# Mutating a minibinder against an Aeromonas head completion protein

The target is the head completion/stabilization protein of Aeromonas hydrophila.

Target sequence: MFSGRDITYSDTVISNDGFWPDVAAADFEQRRATPAEQDNGAIAAALLSAVTEINGQLSAYQATQQALGHASAATVPGYPGIEGGNNGLTELYLCAVFARAKAQLLPEFATVT

Starting binder: MKKLKKLLKKIKKIIKKGDIEELKELLEENDLTDDEYAILKFAELIIEFEGDEEFVDVYDKFVEAILKRREKR

Structure prediction before any mutation:
């Protein structure tokens, strides 16, 4: 009878594959400029869908980087990063994921896809 | 060098026009370096998902880092 899910909706983290970073719904909410009156379930679904699609589109690139010995996007050399934060490739990935999720969550065009 | 700069001029026009089909043709070329592939692939994602000003800005900085590395200046 008890559900323990109603106290921390913004704690959702989409687990990723170890190469691309895990995606936190809280980060998406903080960085987006869209109306934030959507529920956390819709946000989580949009982020999961975005991660799934973006990872699929980047799978060849990921395989190449892993074959070169780079265990994660953050370790791919040559891209500037913030000390203690993400490098440029990781930030670009997150931008793509957030753009995809934002497009799904638009108020006039909330689609099921 | 010259190939990368030519490619980037082409990509900027493609993003402005939203011509995703031309990007897909470029992605099928056999001699792309890893950097060139990433540049093309993220440009495709900008067009496909109607990337906002932040996405384009991060993309431009990503591309500039690649250019600086290749020019060794």
């Amino acid at each position: 009878m008890f559900s323990g899910r109603d106290i921390t909706y913004s704690d959702t983290v989409i687990s990723n594959d170890g190469f691309w970073p895990d995606v936190a719904a809280a980060d998406f909410e903080q960085r987006r400029a869209t109306p934030a009156e959507q529920d956390n379930g819709a946000i989580a679904a949009a982020l999961l869908s975005a991660v799934t699609e973006i990872n699929g589109q980047l799978s060849a690139y990921q395989a190449t980087q892993q074959a070169l010995g780079h265990a994660s996007a953050a370790t791919v050399p040559g891209y500037p990063g913030i000390e203690g934060g993400n490098n440029g490739l990781t930030e670009l990935y997150l931008c793509a994921v957030f753009a995809r999720a934002k497009a799904q969550l638009l108020p006039e065009f909330a689609t099921v896809t | 060098m010259k190939k990368l700069k030519k490619l980037l001029k082409k990509i900027k026009k493609i993003i402005k026009k939203g011509d995703i089909e031309e990007l897909k043709e470029l992605l099928e070329e056999n001699d792309l370096t890893d950097d060139e592939y990433a540049i093309l692939k993220f440009a495709e994602l900008i067009i496909e998902f109607e990337g906002d000003e932040e996405f384009v800005d991060v993309y431009d900085k990503f591309v500039e880092a690649i250019l600086k590395r290749r020019e060794k200046r």

Every structure and outcome here is a computed prediction, with no laboratory measurement behind it.

## Where binder helices 3 and 4 meet the target

What happens with Y37M, A38W, E44N and F62W? In binder helix 3, Y37 and A38 rest on target Y61, and E44 grazes target Q57. F62, in helix 4, lies against target Y79, L89 and L92.

Predicted binding is sharply reduced, and no reliable complex emerges. Tryptophan may be too bulky at either packed site, though the mutations cannot be judged separately.

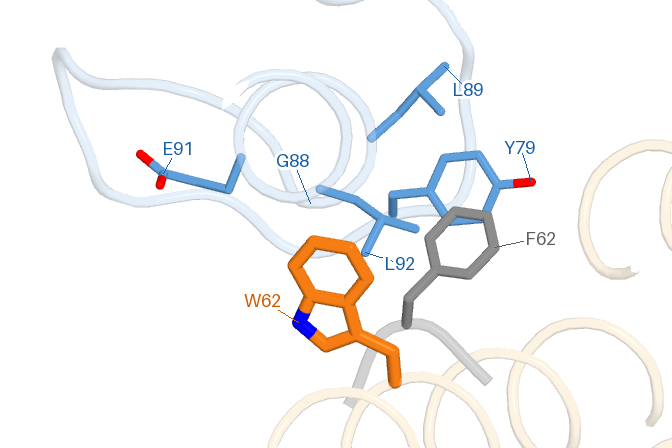
F62W overlaid on the earlier pose near target Y79, L89 and L92, with the old side chain gray, the new one orange and target residues blue. The close-ups each come from a single predicted structure, whose polar contacts are dashed; a bond that most other predictions lack is treated as absent in the text.

How does the starting binder take K41Q, F42Y and V58K? K41 lies along target Q57, F42 sits among target L58, L89, L92 and Y93, and V58 meets target E91, L92 and C95.

The modelled interaction gets much weaker, leaving the binder's placement uncertain. One plausible cost is burying tyrosine's hydroxyl among leucines, which offer it no hydrogen-bond partner.

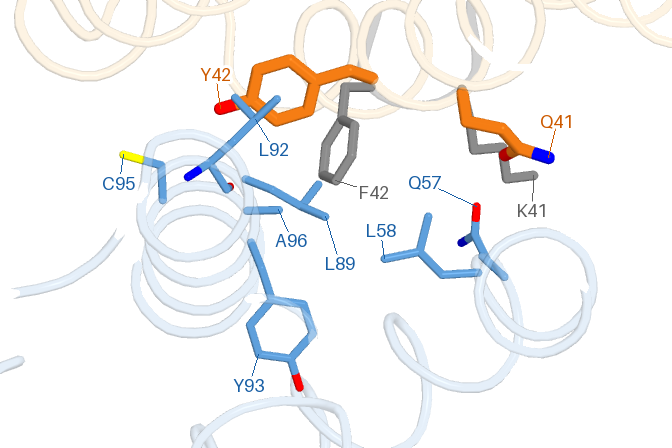
F42Y and K41Q overlaid on the earlier pose beside target Q57, L58, L92 and Y93.

What if F42Y comes with Y37R, E48W and F62I instead? Binder F42 and F62 both touch target L89 and L92, and Y37 touches target Y61. E48 hydrogen-bonds to target Q57 but sits near the like charge of target E53.

This candidate is predicted to impair binding severely and has no dependable pose. Suspicion of F42Y grows, although losing the rings at 37 and 62 could also matter.

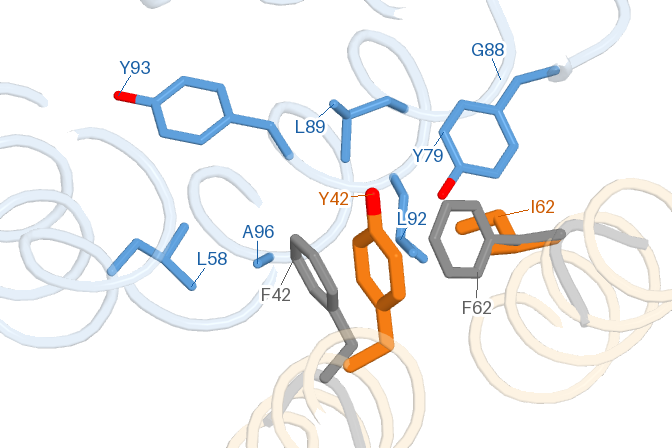
F42Y and F62I overlaid on the earlier pose near target L58, Y79, L89 and L92.

Where do L4F, A38V and V58R lead? L4, in helix 1, has no lasting target contact. A38 meets target Y61, and V58 meets target E91, L92 and C95.

Predicted binding is improved, and this candidate becomes the running best. All three positions keep their contact patterns. Elsewhere, binder K41 gains a hydrogen bond to the target Q57 backbone, and D52 a salt bridge to target R32. Valine may fill the space beside target Y61 better, and arginine may suit the acidic target E91, but neither effect is isolated.

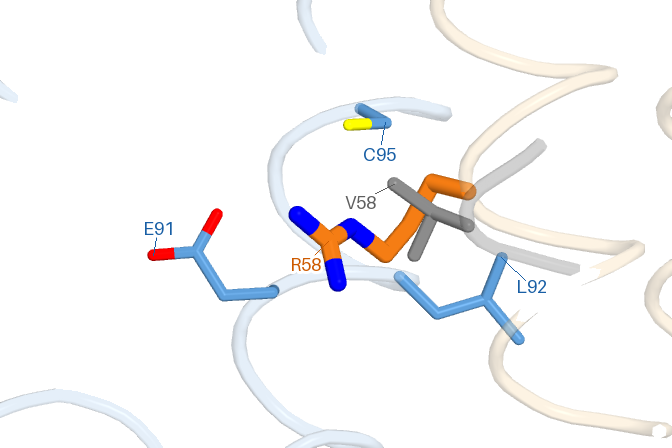
V58R beside target E91, L92 and C95.

How do Y37H, F49Y and F55L compare with that running best? Y37 rests on target Y61, F49 on target I54, A99 and R100, and F55 on target L92, C95, A96 and A99.

Predicted binding is essentially unchanged, so they are not kept. Both new rings retain their partners, while L55 loses only target L92. These sites seem to accept broadly similar side chains.

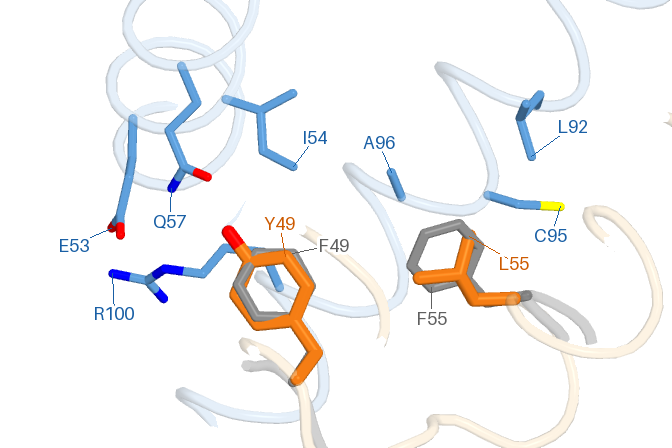
F55L and F49Y near target I54, C95, A96 and R100.

What follows from E44D, L45Q, E54D and R58I? E44 brushes target Q57, and L45 lies on target I54. Binder E54, in the loop before helix 4, forms salt bridges with target R31 and R32, while R58 touches target E91, L92 and C95.

The modelled interaction gets far weaker, with no trustworthy pose. Polar glutamine probably suits the target isoleucine poorly, and the shorter aspartate may not reach the arginines.

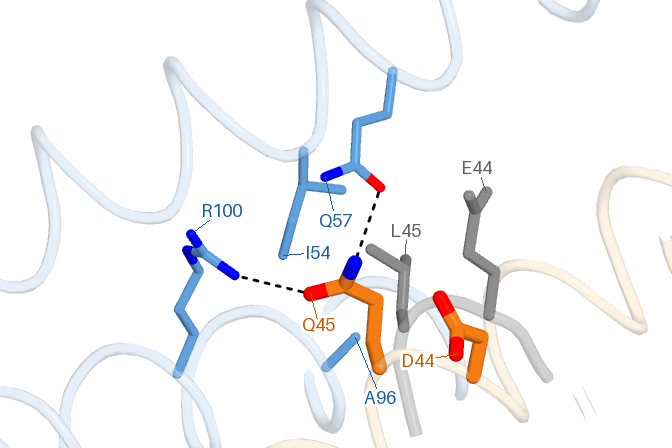
L45Q and E44D near target I54, Q57 and A96.

## The surface around target L92

What do F42L, E54Y and F55T do together? F42 now contacts target L58, L92, Y93 and A96. E54 pairs with target R31 and R32, and F55 covers target L92, C95, A96 and A99.

They are predicted to impair binding. L42 keeps target L92 and Y93, Y54 touches target R31 without a salt bridge, and T55 reaches only target C95. Lost charge pairing and thinner nonpolar cover are both plausible causes.

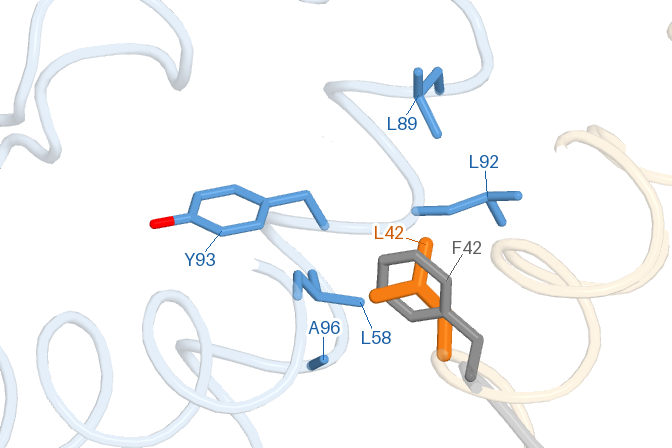
F42L among target L58, L92, Y93 and A96.

And if F42L comes with I46V, Y59F and R69Y? F42 occupies the same site around target L92, and I46 has no persistent target contact. In helix 4, Y59 touches target L92 and R69 touches target G78.

The modelled interaction gets stronger, and all four mutations enter the running best. L42 again holds target L92 and Y93, V46 reaches target C95 and A96, and F59 only skims target L92. Y69 spreads across target loop residues G78, Y79 and P80, and binder I39 also gains target Y79. Broader packing may explain the gain. The previous loss now seems more likely to stem from E54Y or F55T.

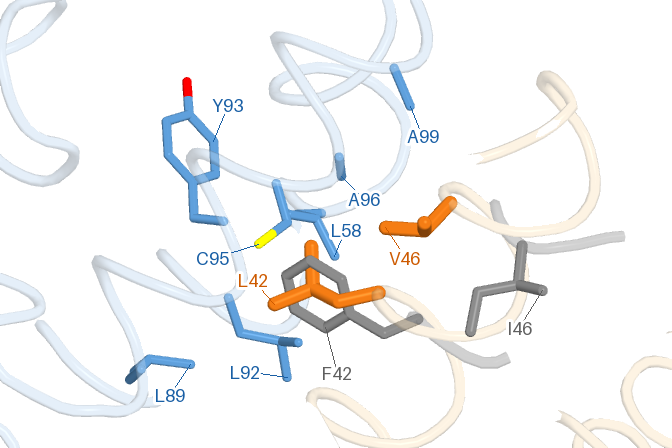
F42L and I46V beside target L92, Y93, C95 and A96.

What is the effect of I39A, F55S and F59H? In the new running best, I39 spans target Y79 and L92, F55 contacts target L92 and C95, and F59 skims target L92.

Predicted binding drops steeply, and the binder finds no convincing position. Each replacement is smaller or more polar, so together they probably strip nonpolar cover from target L92.

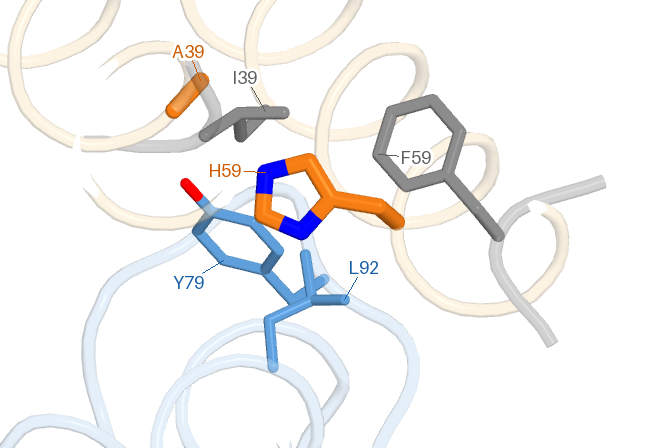
I39A and F59H near target Y79 and L92.

How does a candidate with L45F, G51E and F59Y fare? L45 meets target I54, loop residue G51 grazes target A99 and K102, and F59 grazes target L92.

Predicted binding is greatly reduced. Yet F45 touches target E53, I54, Q57, A96 and R100, and Y59 packs against target L92 and C95. E51 just brushes target L106. Binder D34 loses its hydrogen bond to target Q65, so the larger ring at 45 may be shifting helix 3. More contact need not mean a better fit.

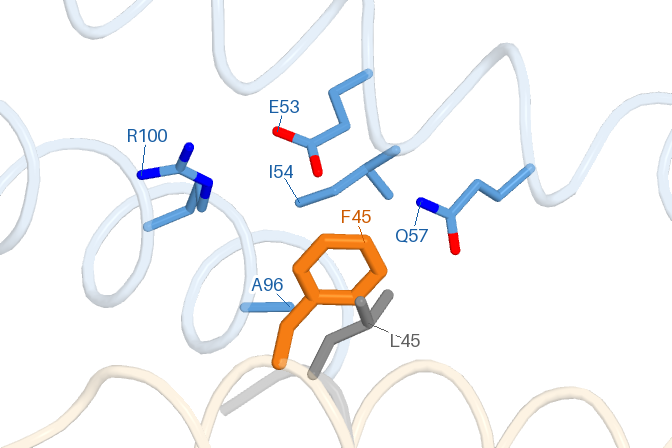
L45F among target E53, I54, Q57, A96 and R100.

## The target's Y79 loop and neighboring helices

What comes of D35N, V38L, R58M and I66V? D35 packs and hydrogen-bonds with target Y79, and V38 touches target Y61 and L89. R58 now sits near the like charge of target R31, while I66 meets target Y79 and P80.

The mutations are predicted to impair binding heavily. N35 keeps the hydrogen bond, L38 adds target Y79, M58 finds target I82, E83, L92 and C95, and V66 loses target P80. Binder I39 comes away from target Y79 and L92, perhaps displaced by the larger L38.

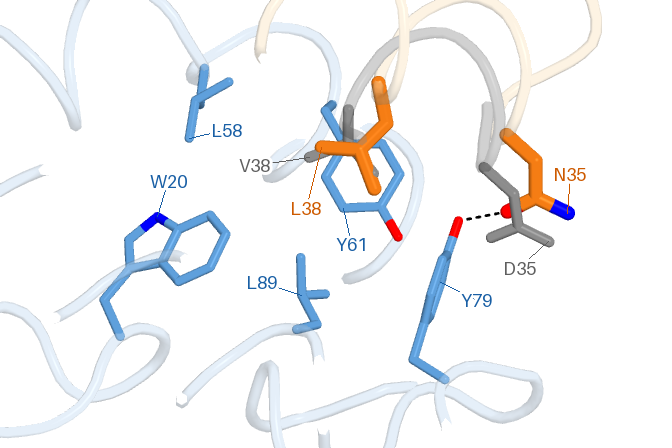
V38L and D35N near target Y61, Y79 and L89.

How does the interface respond to E50D, D52W, F59I and R70K? In the binder's loop, E50 has no regular partner and D52 brushes target A99. F59 skims target L92, and R70 hydrogen-bonds to the backbone of target G78.

The modelled interaction gets much weaker. D50 and W52 make no lasting contact, and I59 packs on target L92. K70 touches target G78 without the hydrogen bond, while binder F62 and Y69 lose target Y79. A looser hold on that target loop may be responsible.

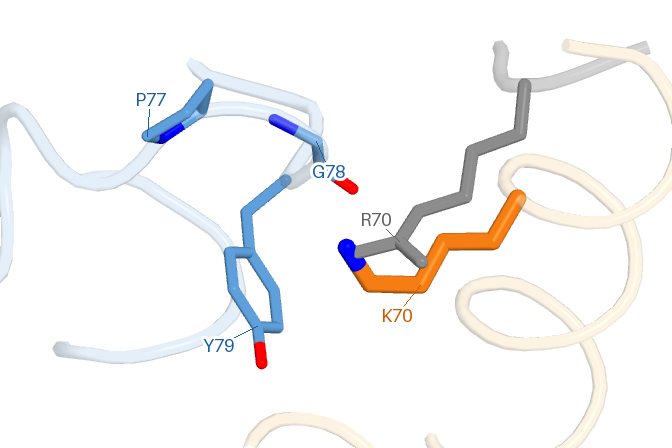
R70K beside target P77, G78 and Y79.

What about V46L, F49L and Y69Q? V46 sits on target C95 and A96, F49 on target A99 and R100, and Y69 along target G78, Y79 and P80.

Predicted binding falls a long way. L46 loses steady contact, L49 keeps its partners, and Q69 retains only target P80. Binder I39 and I66 also lose contacts with the target loop, suggesting that the ring at 69 helps seat this end.

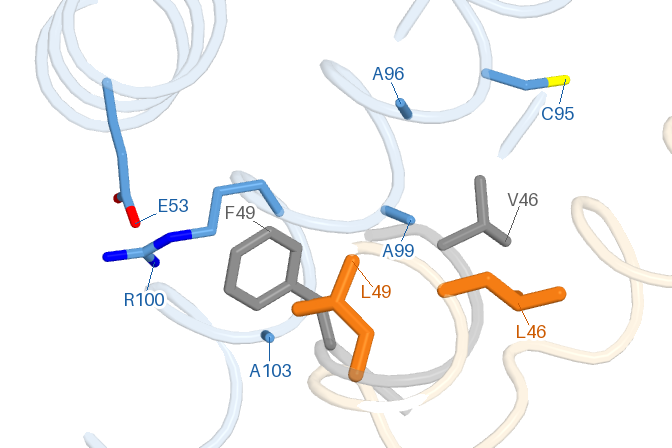
F49L and V46L near target C95, A96, A99 and R100.

What do D35R, I39V, L42P and Y69F bring? Binder D35, I39 and Y69 all touch target Y79, with D35 making a hydrogen bond. L42 lies against target L92 and Y93.

Predicted binding is drastically reduced, and the pose is unresolved. Proline is the leading suspect because it lacks the backbone NH that the middle of helix 3 needs.

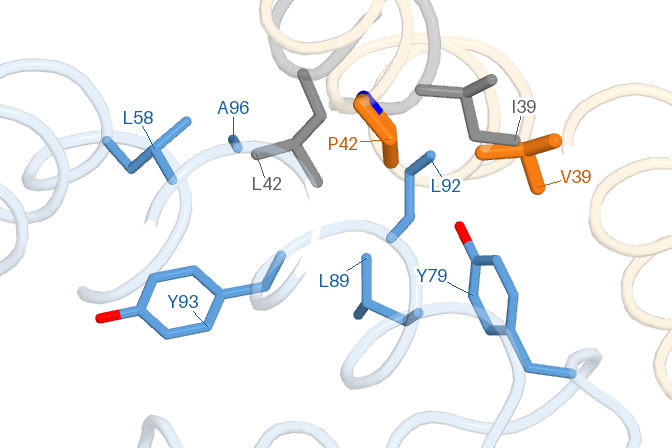
L42P and I39V overlaid on the earlier pose near target Y79, L92 and Y93.

## The middle and edges of the interface

How do L42G, E53Y and F62Y play out? L42 contacts target L92 and Y93, binder E53 brushes target K102, and F62 rests on target Y79, G88 and L92.

The modelled interaction gets weaker. G42 makes only glancing contact with target L92 and A96, and Y53 has no steady partner. Y62 gains a hydrogen bond to the target G88 backbone but loses target Y79. That bond apparently cannot offset the missing packing, and glycine may also loosen the helix.

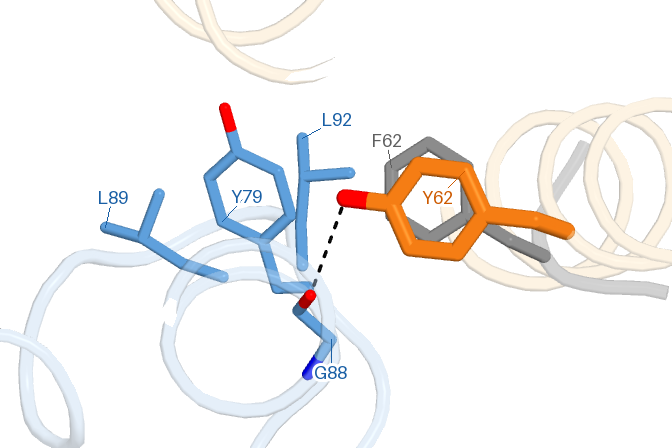
F62Y beside target Y79, G88 and L92.

What results from L7V, L45I, V46L and R70Y? L7, in helix 1, has no steady target contact. L45 meets target I54, V46 meets target C95 and A96, and R70 hydrogen-bonds to the target G78 backbone.

Predicted binding holds about level, and the running best stays. V7 remains uninvolved, I45 adds target A96, L46 keeps target C95, and Y70 touches target G78 without the bond. A new salt bridge from binder D52 to target K102 may compensate. Neither V46L nor losing that hydrogen bond seems enough alone to explain the earlier drops.

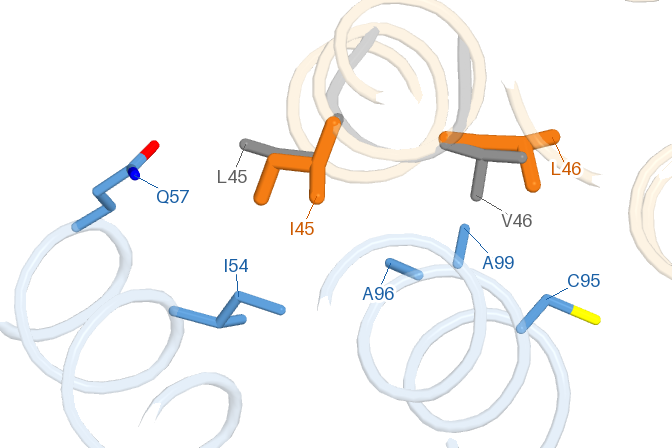
L45I and V46L near target I54, C95 and A96.

Where do L42W, E53W, F59V and R70S leave the binder? L42 packs against target L92 and Y93. Binder E53 and F59 lightly touch target K102 and L92, respectively, and R70 bonds to target G78.

This set is predicted to impair binding severely, yielding no credible complex. Tryptophan may overfill a site that accommodates leucine or phenylalanine, though the other mutations could contribute.

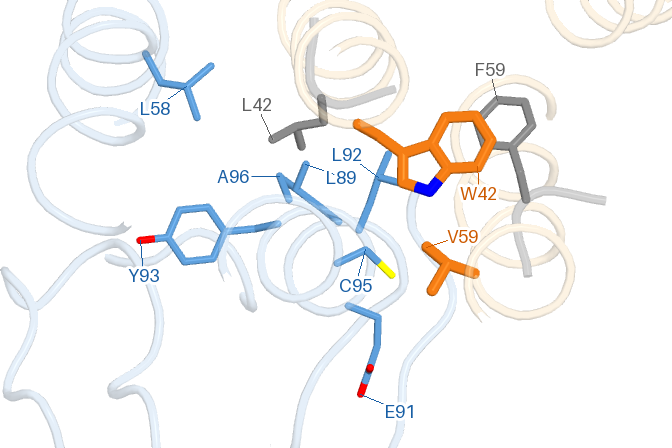
L42W and F59V overlaid on the earlier pose near target L58, L92 and Y93.

What is the effect of Y37F, E50H, E53K and A65L? Y37 rests on target Y61, and E50 lacks a steady partner. Binder E53 and A65 just graze target K102 and P80, respectively.

Predicted binding is about the same, and the mutations are not adopted. F37 keeps target Y61, so the hydroxyl appears dispensable. H50 and K53 make no lasting contact, and L65 still only grazes target P80. New salt bridges, from binder E48 to target R100 and binder D52 to target K102, may balance packing lost by F49 and F55.

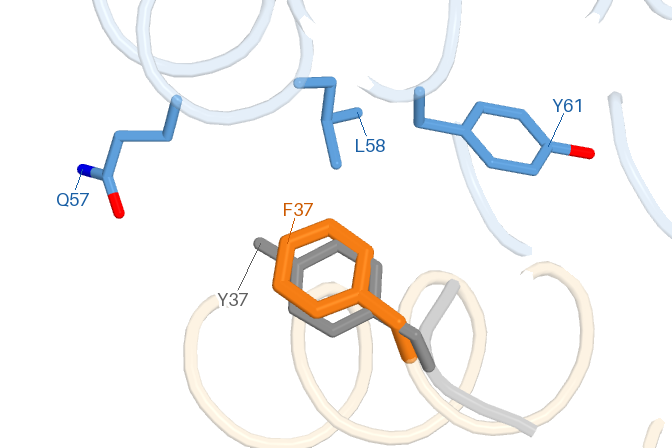
Y37F beside target Q57, L58 and Y61.

## What the target wants from a binder

The best design overall carries L4F, A38V, F42L, I46V, V58R, Y59F and R69Y. Its interface is modelled with confidence, and its predicted binding is far stronger than the starting binder's.

Final sequence: MKKFKKLLKKIKKIIKKGDIEELKELLEENDLTDDEYVILKLAELVIEFEGDEEFVDRFDKFVEAILKYREKR

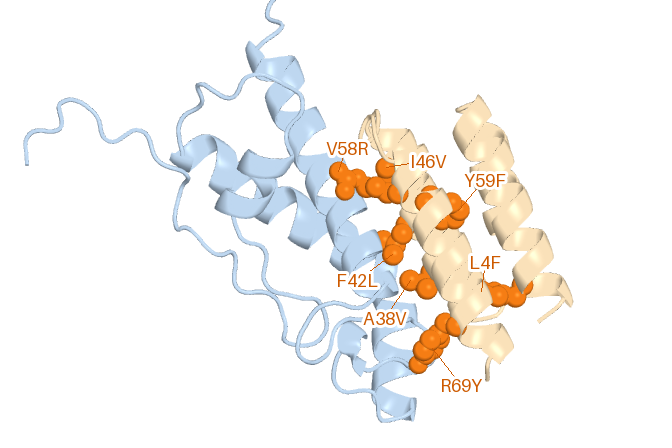
The final complex, with the target pale blue, the binder pale orange and side chains that differ from the start as orange spheres.

Because mutations come in groups, preferences at single positions are inferences. The predictions favor a closely fitted nonpolar core, with binder I39, L42, F55 and F62 surrounding target L92. Leucine or phenylalanine suits positions 42 and 55. Along helix 3, they favor valine at 38 against target Y61 and L89, leucine or isoleucine at 45 against target I54, and a modest aliphatic side chain at 46 against target C95.

Rings suit the edges: binder 37 on target Y61, 49 by target R100, and 69 along the target's G78 to P80 loop, supported by I66. Hydrogen bonds from binder D34, D35 and K41 to target Q65, Y79 and Q57 complete the fit.

The predictions argue against proline, glycine, tyrosine or tryptophan at binder 42, extra bulk beyond the favored residues at 38, 45 or 62, and polar replacements at 45 or 55. They also disfavor mutation sets that pull the binder away from target Y79, even when new contacts form elsewhere.